The target is the HTH-type transcriptional repressor YtrA from Thermotogota.

Target sequence: MWLDIDMRSPVPIYDQIKRGVREEIIKGKLKEGDTLPSIREMASQIRVNPNTVARAYRELEMEGTIMARQGLGYIVVSDGEKVRDSMFDTLSEELKEPILRLKKSGISLDKLLEVIENIWKYQS

Starting minibinder: MTREDINELLAALRAAHAEALRDFRRKNDMGSPANRAQYREIDDIFDEMERILLKFKLKFFGDDDD

In silico complex, binder last:
Amino acid sequence: MWLDIDMRSPVPIYDQIKRGVREEIIKGKLKEGDTLPSIREMASQIRVNPNTVARAYRELEMEGTIMARQGLGYIVVSDGEKVRDSMFDTLSEELKEPILRLKKSGISLDKLLEVIENIWKYQS
Amino acid sequence: MTREDINELLAALRAAHAEALRDFRRKNDMGSPANRAQYREIDDIFDEMERILLKFKLKFFGDDDD
């Protein structure tokens, strides 16, 4: 049991499944080429609706984290670095609109760059 | 991105928030209703960004164990 699903969390269960898979990749416990449990097997292990697992897997595939393998199951096609880059891209996209609003509010470019630089502590 | 990285970003954002508001007060007449409204807009934008970072942290790393 490597996924910890919290039924009380405000985070949707399919997002919790996605987080669990990403964490195992970041930790190096799931490597490029490794096979995930089938949708049915995963749903049984964590006691959730198979449709919820299917959604999580489909979204991970759309993000380029995993790929459907002909016949059975899904394989990991990403690594820890690629997963972290994708997370950073997601955050950057979510911050885009408020940053543009901040620019229109007249705050100096120096302050905006300071916030951006602090977000970009690591090379992308 | 690690949990430590997002925590550093939150700290940096909070510092940038305080500095932006301080800088605005230094450069603008706060007796002006228009300037007070702009100050609140800047404050609200930073609050929204903090909510985005906190939501991101929860989504990708789960709750803090305190």

All structures and binding effects described here are computed predictions, not measurements.

## Variant 1: E8F, F60Y

In the starting binder, E8 had no steady target contact, while F60 lay against the target's R22, M87 and T90. The predicted consequence for complex formation was a gain, and this variant became the parent, the design on which further changes were made. F8 reached target I119 and W120, while Y60 kept R22 and M87. Covering a hydrophobic patch with the new ring probably helped, though neither change was tested alone.

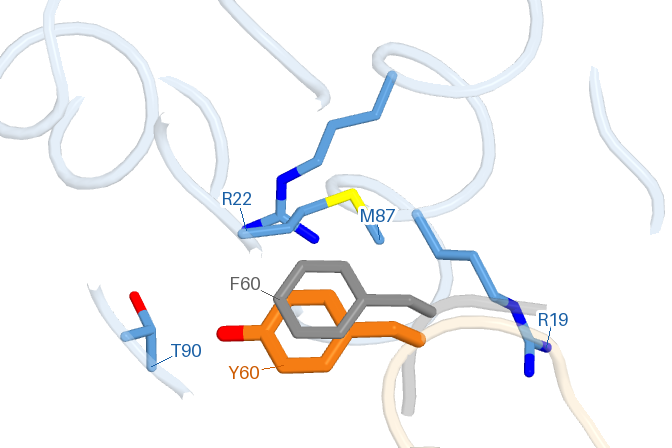
F60Y beside target R19, R22, M87 and T90, with the old side chain gray, the new one orange and target residues blue. In every panel, a dashed line is a polar contact in that particular model; the discussion ignores those that don't recur across predictions.

## Variant 2: Q38H, K59I

Binder Q38 hydrogen-bonded to the backbone of target S105, and K59 grazed target D15 and R19. With both changes in place, predicted binding was stronger, making this the parent. H38 kept the hydrogen bond and I59 settled against D15. Binder L58 gained a backbone hydrogen bond to R19 and M49 reached target I99, although E41 lost its salt bridge to target R101. Removing a positive charge near R19 may have helped.

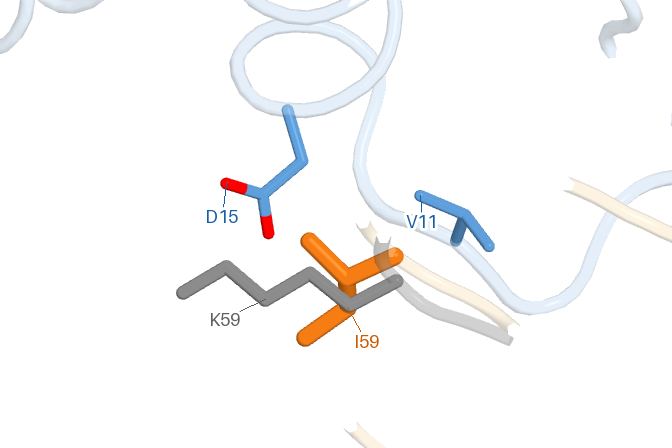
K59I with target V11 and D15.

## Variant 3: K27E, G62D

Binder K27 had no lasting contact, and G62, in the terminal loop, brushed target R19. The variant was predicted to grip more loosely than the parent and was dropped. E27 stayed off the target, D62 skimmed target R19 and E23, and binder F61 gained a backbone hydrogen bond to R19. These contacts do not explain the loss.

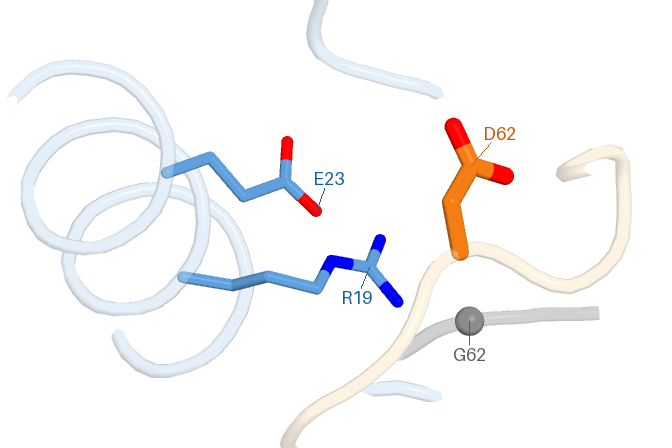
G62D with target R19 and E23.

## Variant 4: K27R, H38Q, I59K, Y60F

Binder K27 was free of the target, H38 bonded to target S105, I59 met D15, and Y60 met R22 and M87. The changes, three of them reversions, were expected to weaken the complex, so the parent stayed. Binder E41 recovered its salt bridge and F60 its contact with target T90, but K59 sat near target K18, suggesting repulsion.

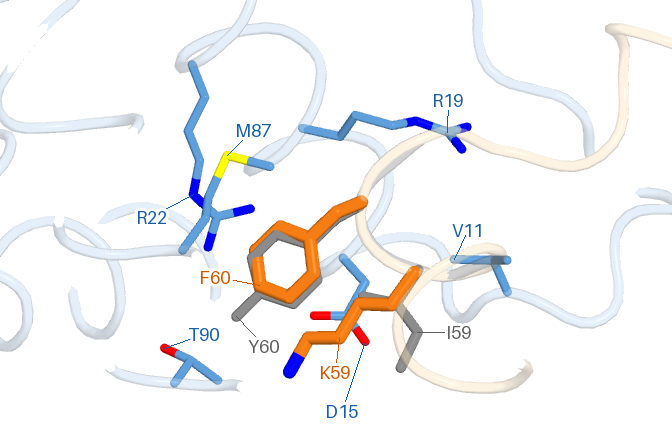
Y60F and I59K with target V11, D15, R19, R22, M87 and T90.

## Variant 5: A15I, F46Y, M49W, G62E

Binder A15 touched target I119, F46 touched L102, M49 lay on L95, P98 and I99, and G62 grazed R19. Modelling indicated severely impaired binding, and the variant was discarded. No reliable pose emerged. Enlarging three side chains on a hydrophobic face may have overcrowded it.

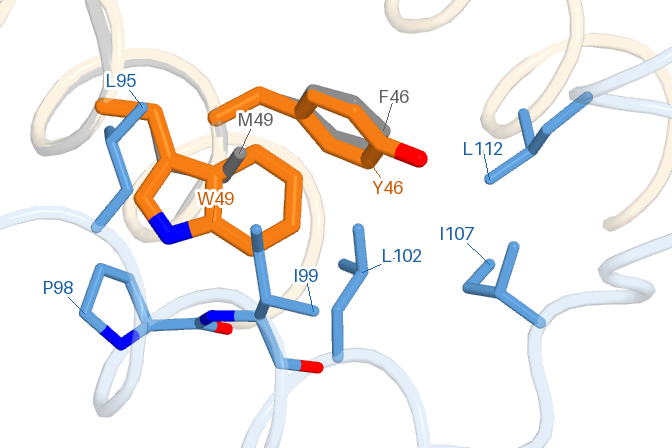
M49W and F46Y laid onto the parent's pose, with target L95, P98, I99, L102, I107 and L112.

## Variant 6: N35A, G62D, D63P

Binder N35 and D63 had no stable contacts, and G62 only brushed target R19. Predicted binding rose, and this became the parent. P63 grazed R19, while binder D62 and D65 lay near the like-charged target E23, so the contacts offer little explanation. Alanine may have steadied the second helix, and proline the loop.

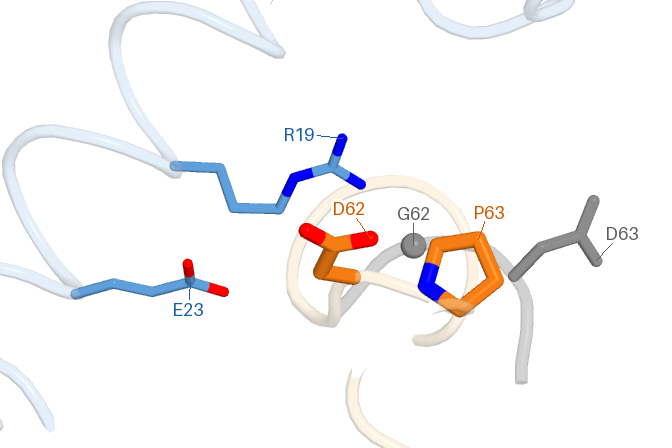
G62D and D63P with target R19 and E23.

## Variant 7: L10I, L13N, E19Q, K27E

Of these first-helix residues, only E19 engaged the target, touching V115 and forming a salt bridge with K111. The computed effect on complex formation was a gain, and all four changes were carried forward. Q19 kept only V115, and the other three made no steady contact, leaving the gain unexplained. K27E and G62D, unfavorable as a pair in variant 3, were now both in the parent, so their effects may depend on context.

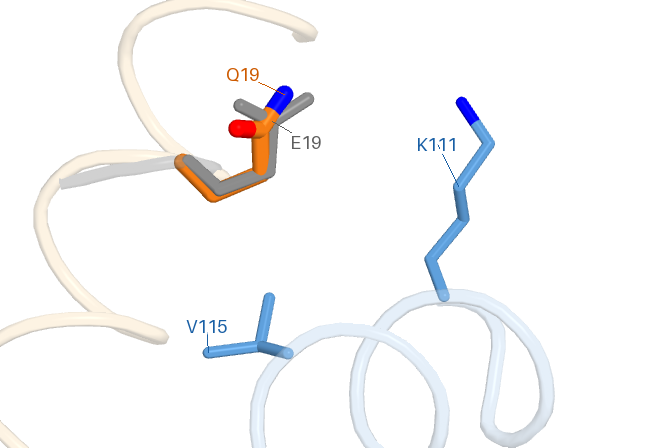
E19Q with target K111 and V115.

## Variant 8: M1E, E48D, F56Y, I59T

Binder M1 shared a backbone hydrogen bond with target R84 and nestled against M87, F88 and L91. E48 paired with target R101, F56 covered M87, T90 and L91, and I59 met D15. With these changes, predicted binding was far weaker, and the parent was retained. E1 touched only R84, Y56 traded T90 for a hydrogen bond to M87's backbone, and T59 left D15. Lost nonpolar packing probably outweighed the polar gains, which included a salt bridge from binder K55 to target E94.

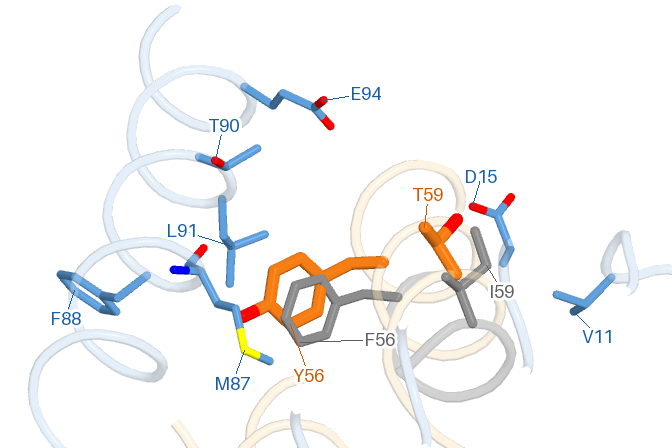
F56Y and I59T with target V11, D15, M87, F88, T90, L91 and E94.

## Variant 9: F8M, A12N, F56L

Binder F8 rested on target I116, I119 and W120, A12 grazed V115, I116 and I119, and F56 covered M87, T90 and L91. The predicted grip was much looser, and the variant was set aside. It could not be placed confidently, perhaps because two rings were lost and a polar amide faced hydrophobic residues.

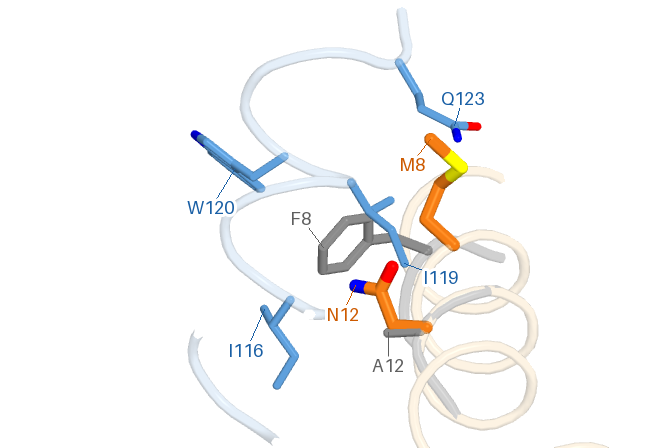
F8M and A12N laid onto the parent's pose, with target I116, I119, W120 and Q123.

## Variant 10: I45E, L58I

Binder I45 sat against target P98, R101 and L102, while L58 touched V11 and bonded through its backbone to R19. The pair was expected to weaken the complex greatly and was not kept. No dependable pose was found. Burying a carboxylate against proline and leucine could be costly even with R101 nearby.

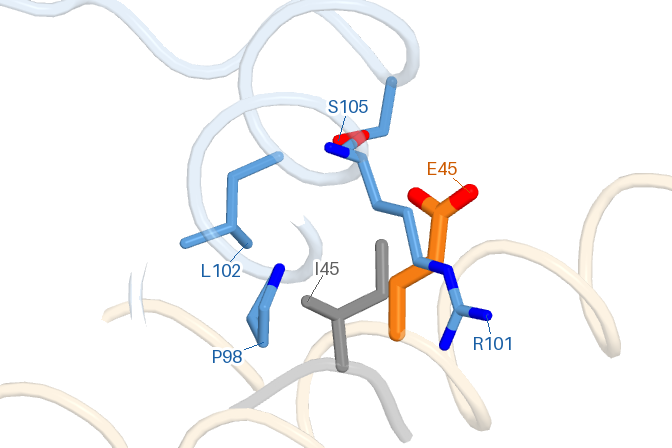
I45E with target P98, R101, L102 and S105.

## Variant 11: F8K, I59E, D62G

Binder F8 covered target I116, I119 and W120, I59 met D15, and D62 brushed R19. The model gave badly impaired binding, so the parent stood. K8 touched W120 and S124 but left both isoleucines, and E59 faced the like-charged D15. Binder D5, L9 and A12 gained contacts, but L58 and F61 lost their backbone bonds to R19. Charge probably suited neither position 8 nor 59.

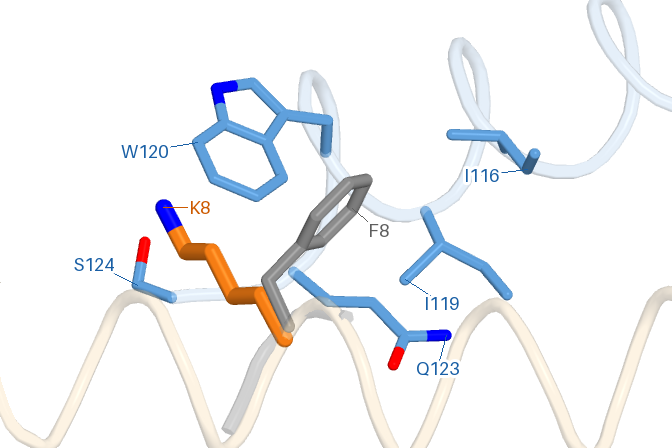
F8K with target I116, I119, W120, Q123 and S124.

## Variant 12: D43S, Y60F, D62G

Binder D43 had no regular contact, Y60 leaned on target R22 and M87, and D62 skimmed R19. Predicted binding dropped, and the changes were not adopted. F60 kept both partners, but binder F61 lost its backbone bond to R19. That also happened in variant 11, hinting that D62 helps shape the loop.

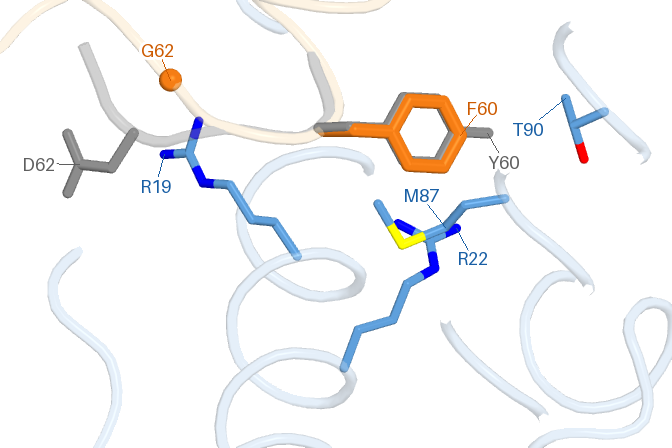
Y60F and D62G with target R19, R22, M87 and T90.

## Variant 13: F8Y, A12K, R26W, L53P

Binder F8 and A12 faced the patch around target I116 and I119, R26 had no steady partner, and L53 touched target L91. The predicted result was a large loss, leaving the parent in place. The pose was uncertain. Proline may have disrupted the second helix, and lysine may have fitted poorly on the hydrophobic patch.

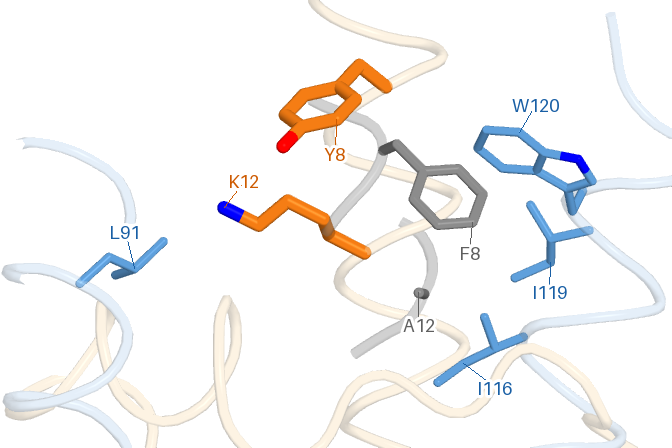
F8Y and A12K laid onto the parent's pose, with target L91, I116, I119 and W120.

## Variant 14: D23R, R26E, F46K

Binder D23 formed a salt bridge with target K111, R26 made no lasting contact, and F46 lay on target L102. With these changes, computed binding was much weaker, and the variant was abandoned. No trustworthy pose resulted. R23 would be expected to repel K111, and K46 to bring charge against a leucine.

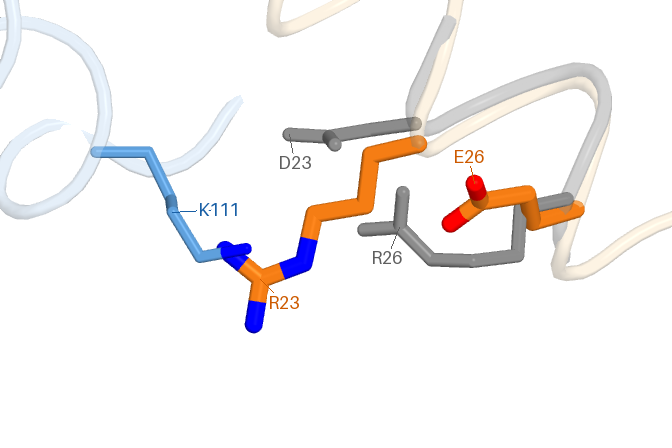
D23R and R26E laid onto the parent's pose, with target K111.

## Variant 15: F8M, Q19S, E48N, I59V

Binder F8 covered target I116, I119 and W120, Q19 touched V115, E48 paired with R101, and I59 met D15. The variant was predicted to hold on far more loosely and went no further. Its placement was unreliable, possibly because smaller side chains thinned the packing while the salt bridge was removed.

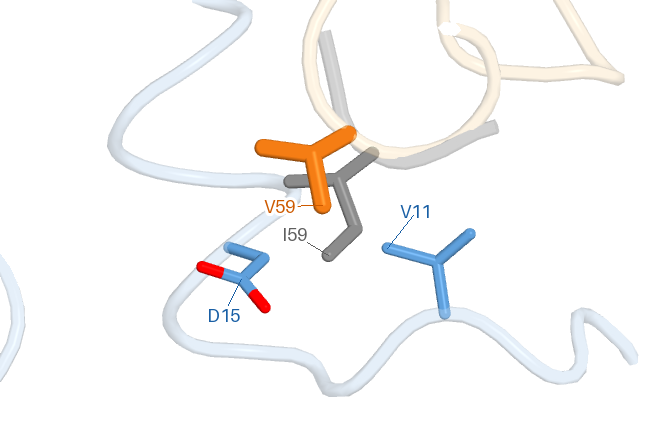
I59V laid onto the parent's pose, with target V11 and D15.

## Variant 16: M1L, E48D, F56Y

Binder M1 engaged target R84, M87, F88 and L91, E48 paired with R101, and F56 covered M87, T90 and L91. The changes were expected to weaken the complex sharply, and the parent remained. L1 kept only F88, D48 held the salt bridge, and Y56 again exchanged T90 for a bond to M87's backbone. Variant 8 shared two changes and also lost M1, so any of the three positions could be responsible.

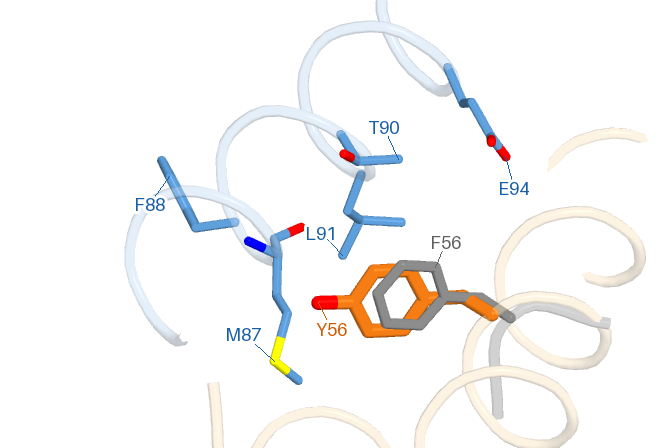
F56Y with target M87, F88, T90, L91 and E94.

## Variant 17: A16N, I52V

Binder A16 lightly touched target L112 and V115, and I52 rested on E94 and L95. Modelling pointed to greatly impaired binding, so neither change was kept. There was no convincing pose. Asparagine may be too polar for that hydrophobic spot, and valine too short to reach L95 well.

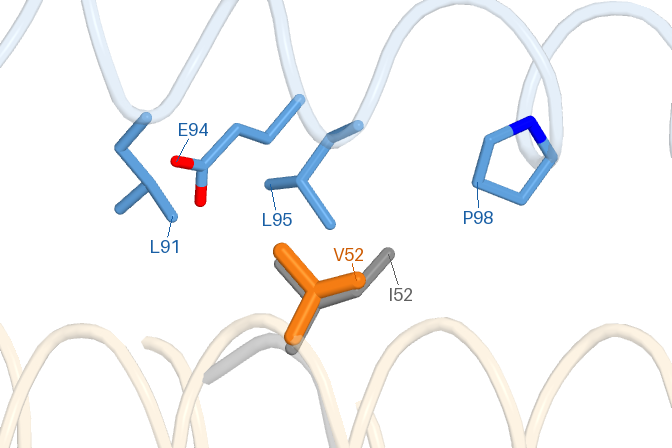
I52V laid onto the parent's pose, with target L91, E94, L95 and P98.

## Variant 18: A16L, F24I

Binder A16 grazed target L112 and V115, while F24 had no steady contact. Predicted binding stayed about level, and the parent was kept. L16 fitted against L112, V115 and I116, and binder A15 and E48 gained contacts, but H38 lost its bond to target S105. These effects may have cancelled, and the lack of a penalty suggests that variant 17 suffered from something other than bulk at position 16.

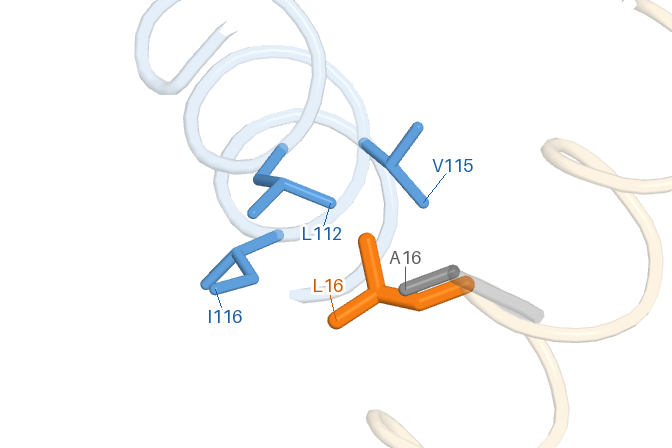
A16L with target L112, V115 and I116.

## Variant 19: F8A, H38L, E48K, Y60L

Binder F8 covered target I116, I119 and W120, H38 bonded to S105, E48 paired with R101, and Y60 met R22 and M87. The predicted consequence was a steep loss, and the variant was rejected. No pose was well supported, plausibly because two rings and a hydrogen bond were removed while K48 would repel R101.

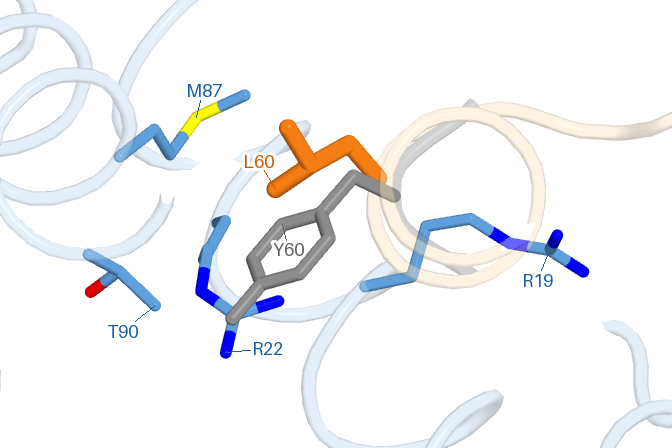
Y60L laid onto the parent's pose, with target R19, R22, M87 and T90.

## What the predictions favor

The best design was variant 7, which accumulated the changes of variants 1, 2, 6 and 7. It had a confidently modelled interface and was predicted to bind far better than the starting binder.

Final sequence: MTREDINFLIAANRAAHAQALRDFRRENDMGSPAARAHYREIDDIFDEMERILLKFKLIYFDPDDD

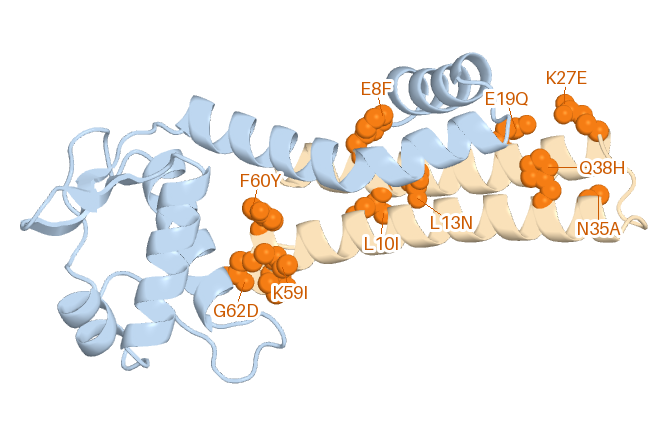
The final complex, with the target pale blue, the binder pale orange and side chains that differ from the start as orange spheres.

Changes always came in groups, so preferences at single positions are inferences. The predictions favored broad hydrophobic coverage: binder F8 on target I116, I119 and W120; M1, L53 and F56 around target L91; and I45, F46, M49 and I52 along target L95, P98 and L102. Beyond these, they favored nonpolar I59 beside target D15 and Y60 against R22 and M87.

Polar contacts completed the interface: acidic binder D23 and E48 opposite target K111 and R101, H38 bonding to S105, and the backbones of L58 and F61 bonding to R19. Binder position 16 tolerated either alanine or leucine.

The predictions argued against charged or polar side chains on the hydrophobic face, either charge at position 59, positive charge facing target K111 or R101, proline within the second helix, and enlarging several interface residues at once. Every variant that replaced binder M1, F8 or F56 fared far worse than its parent.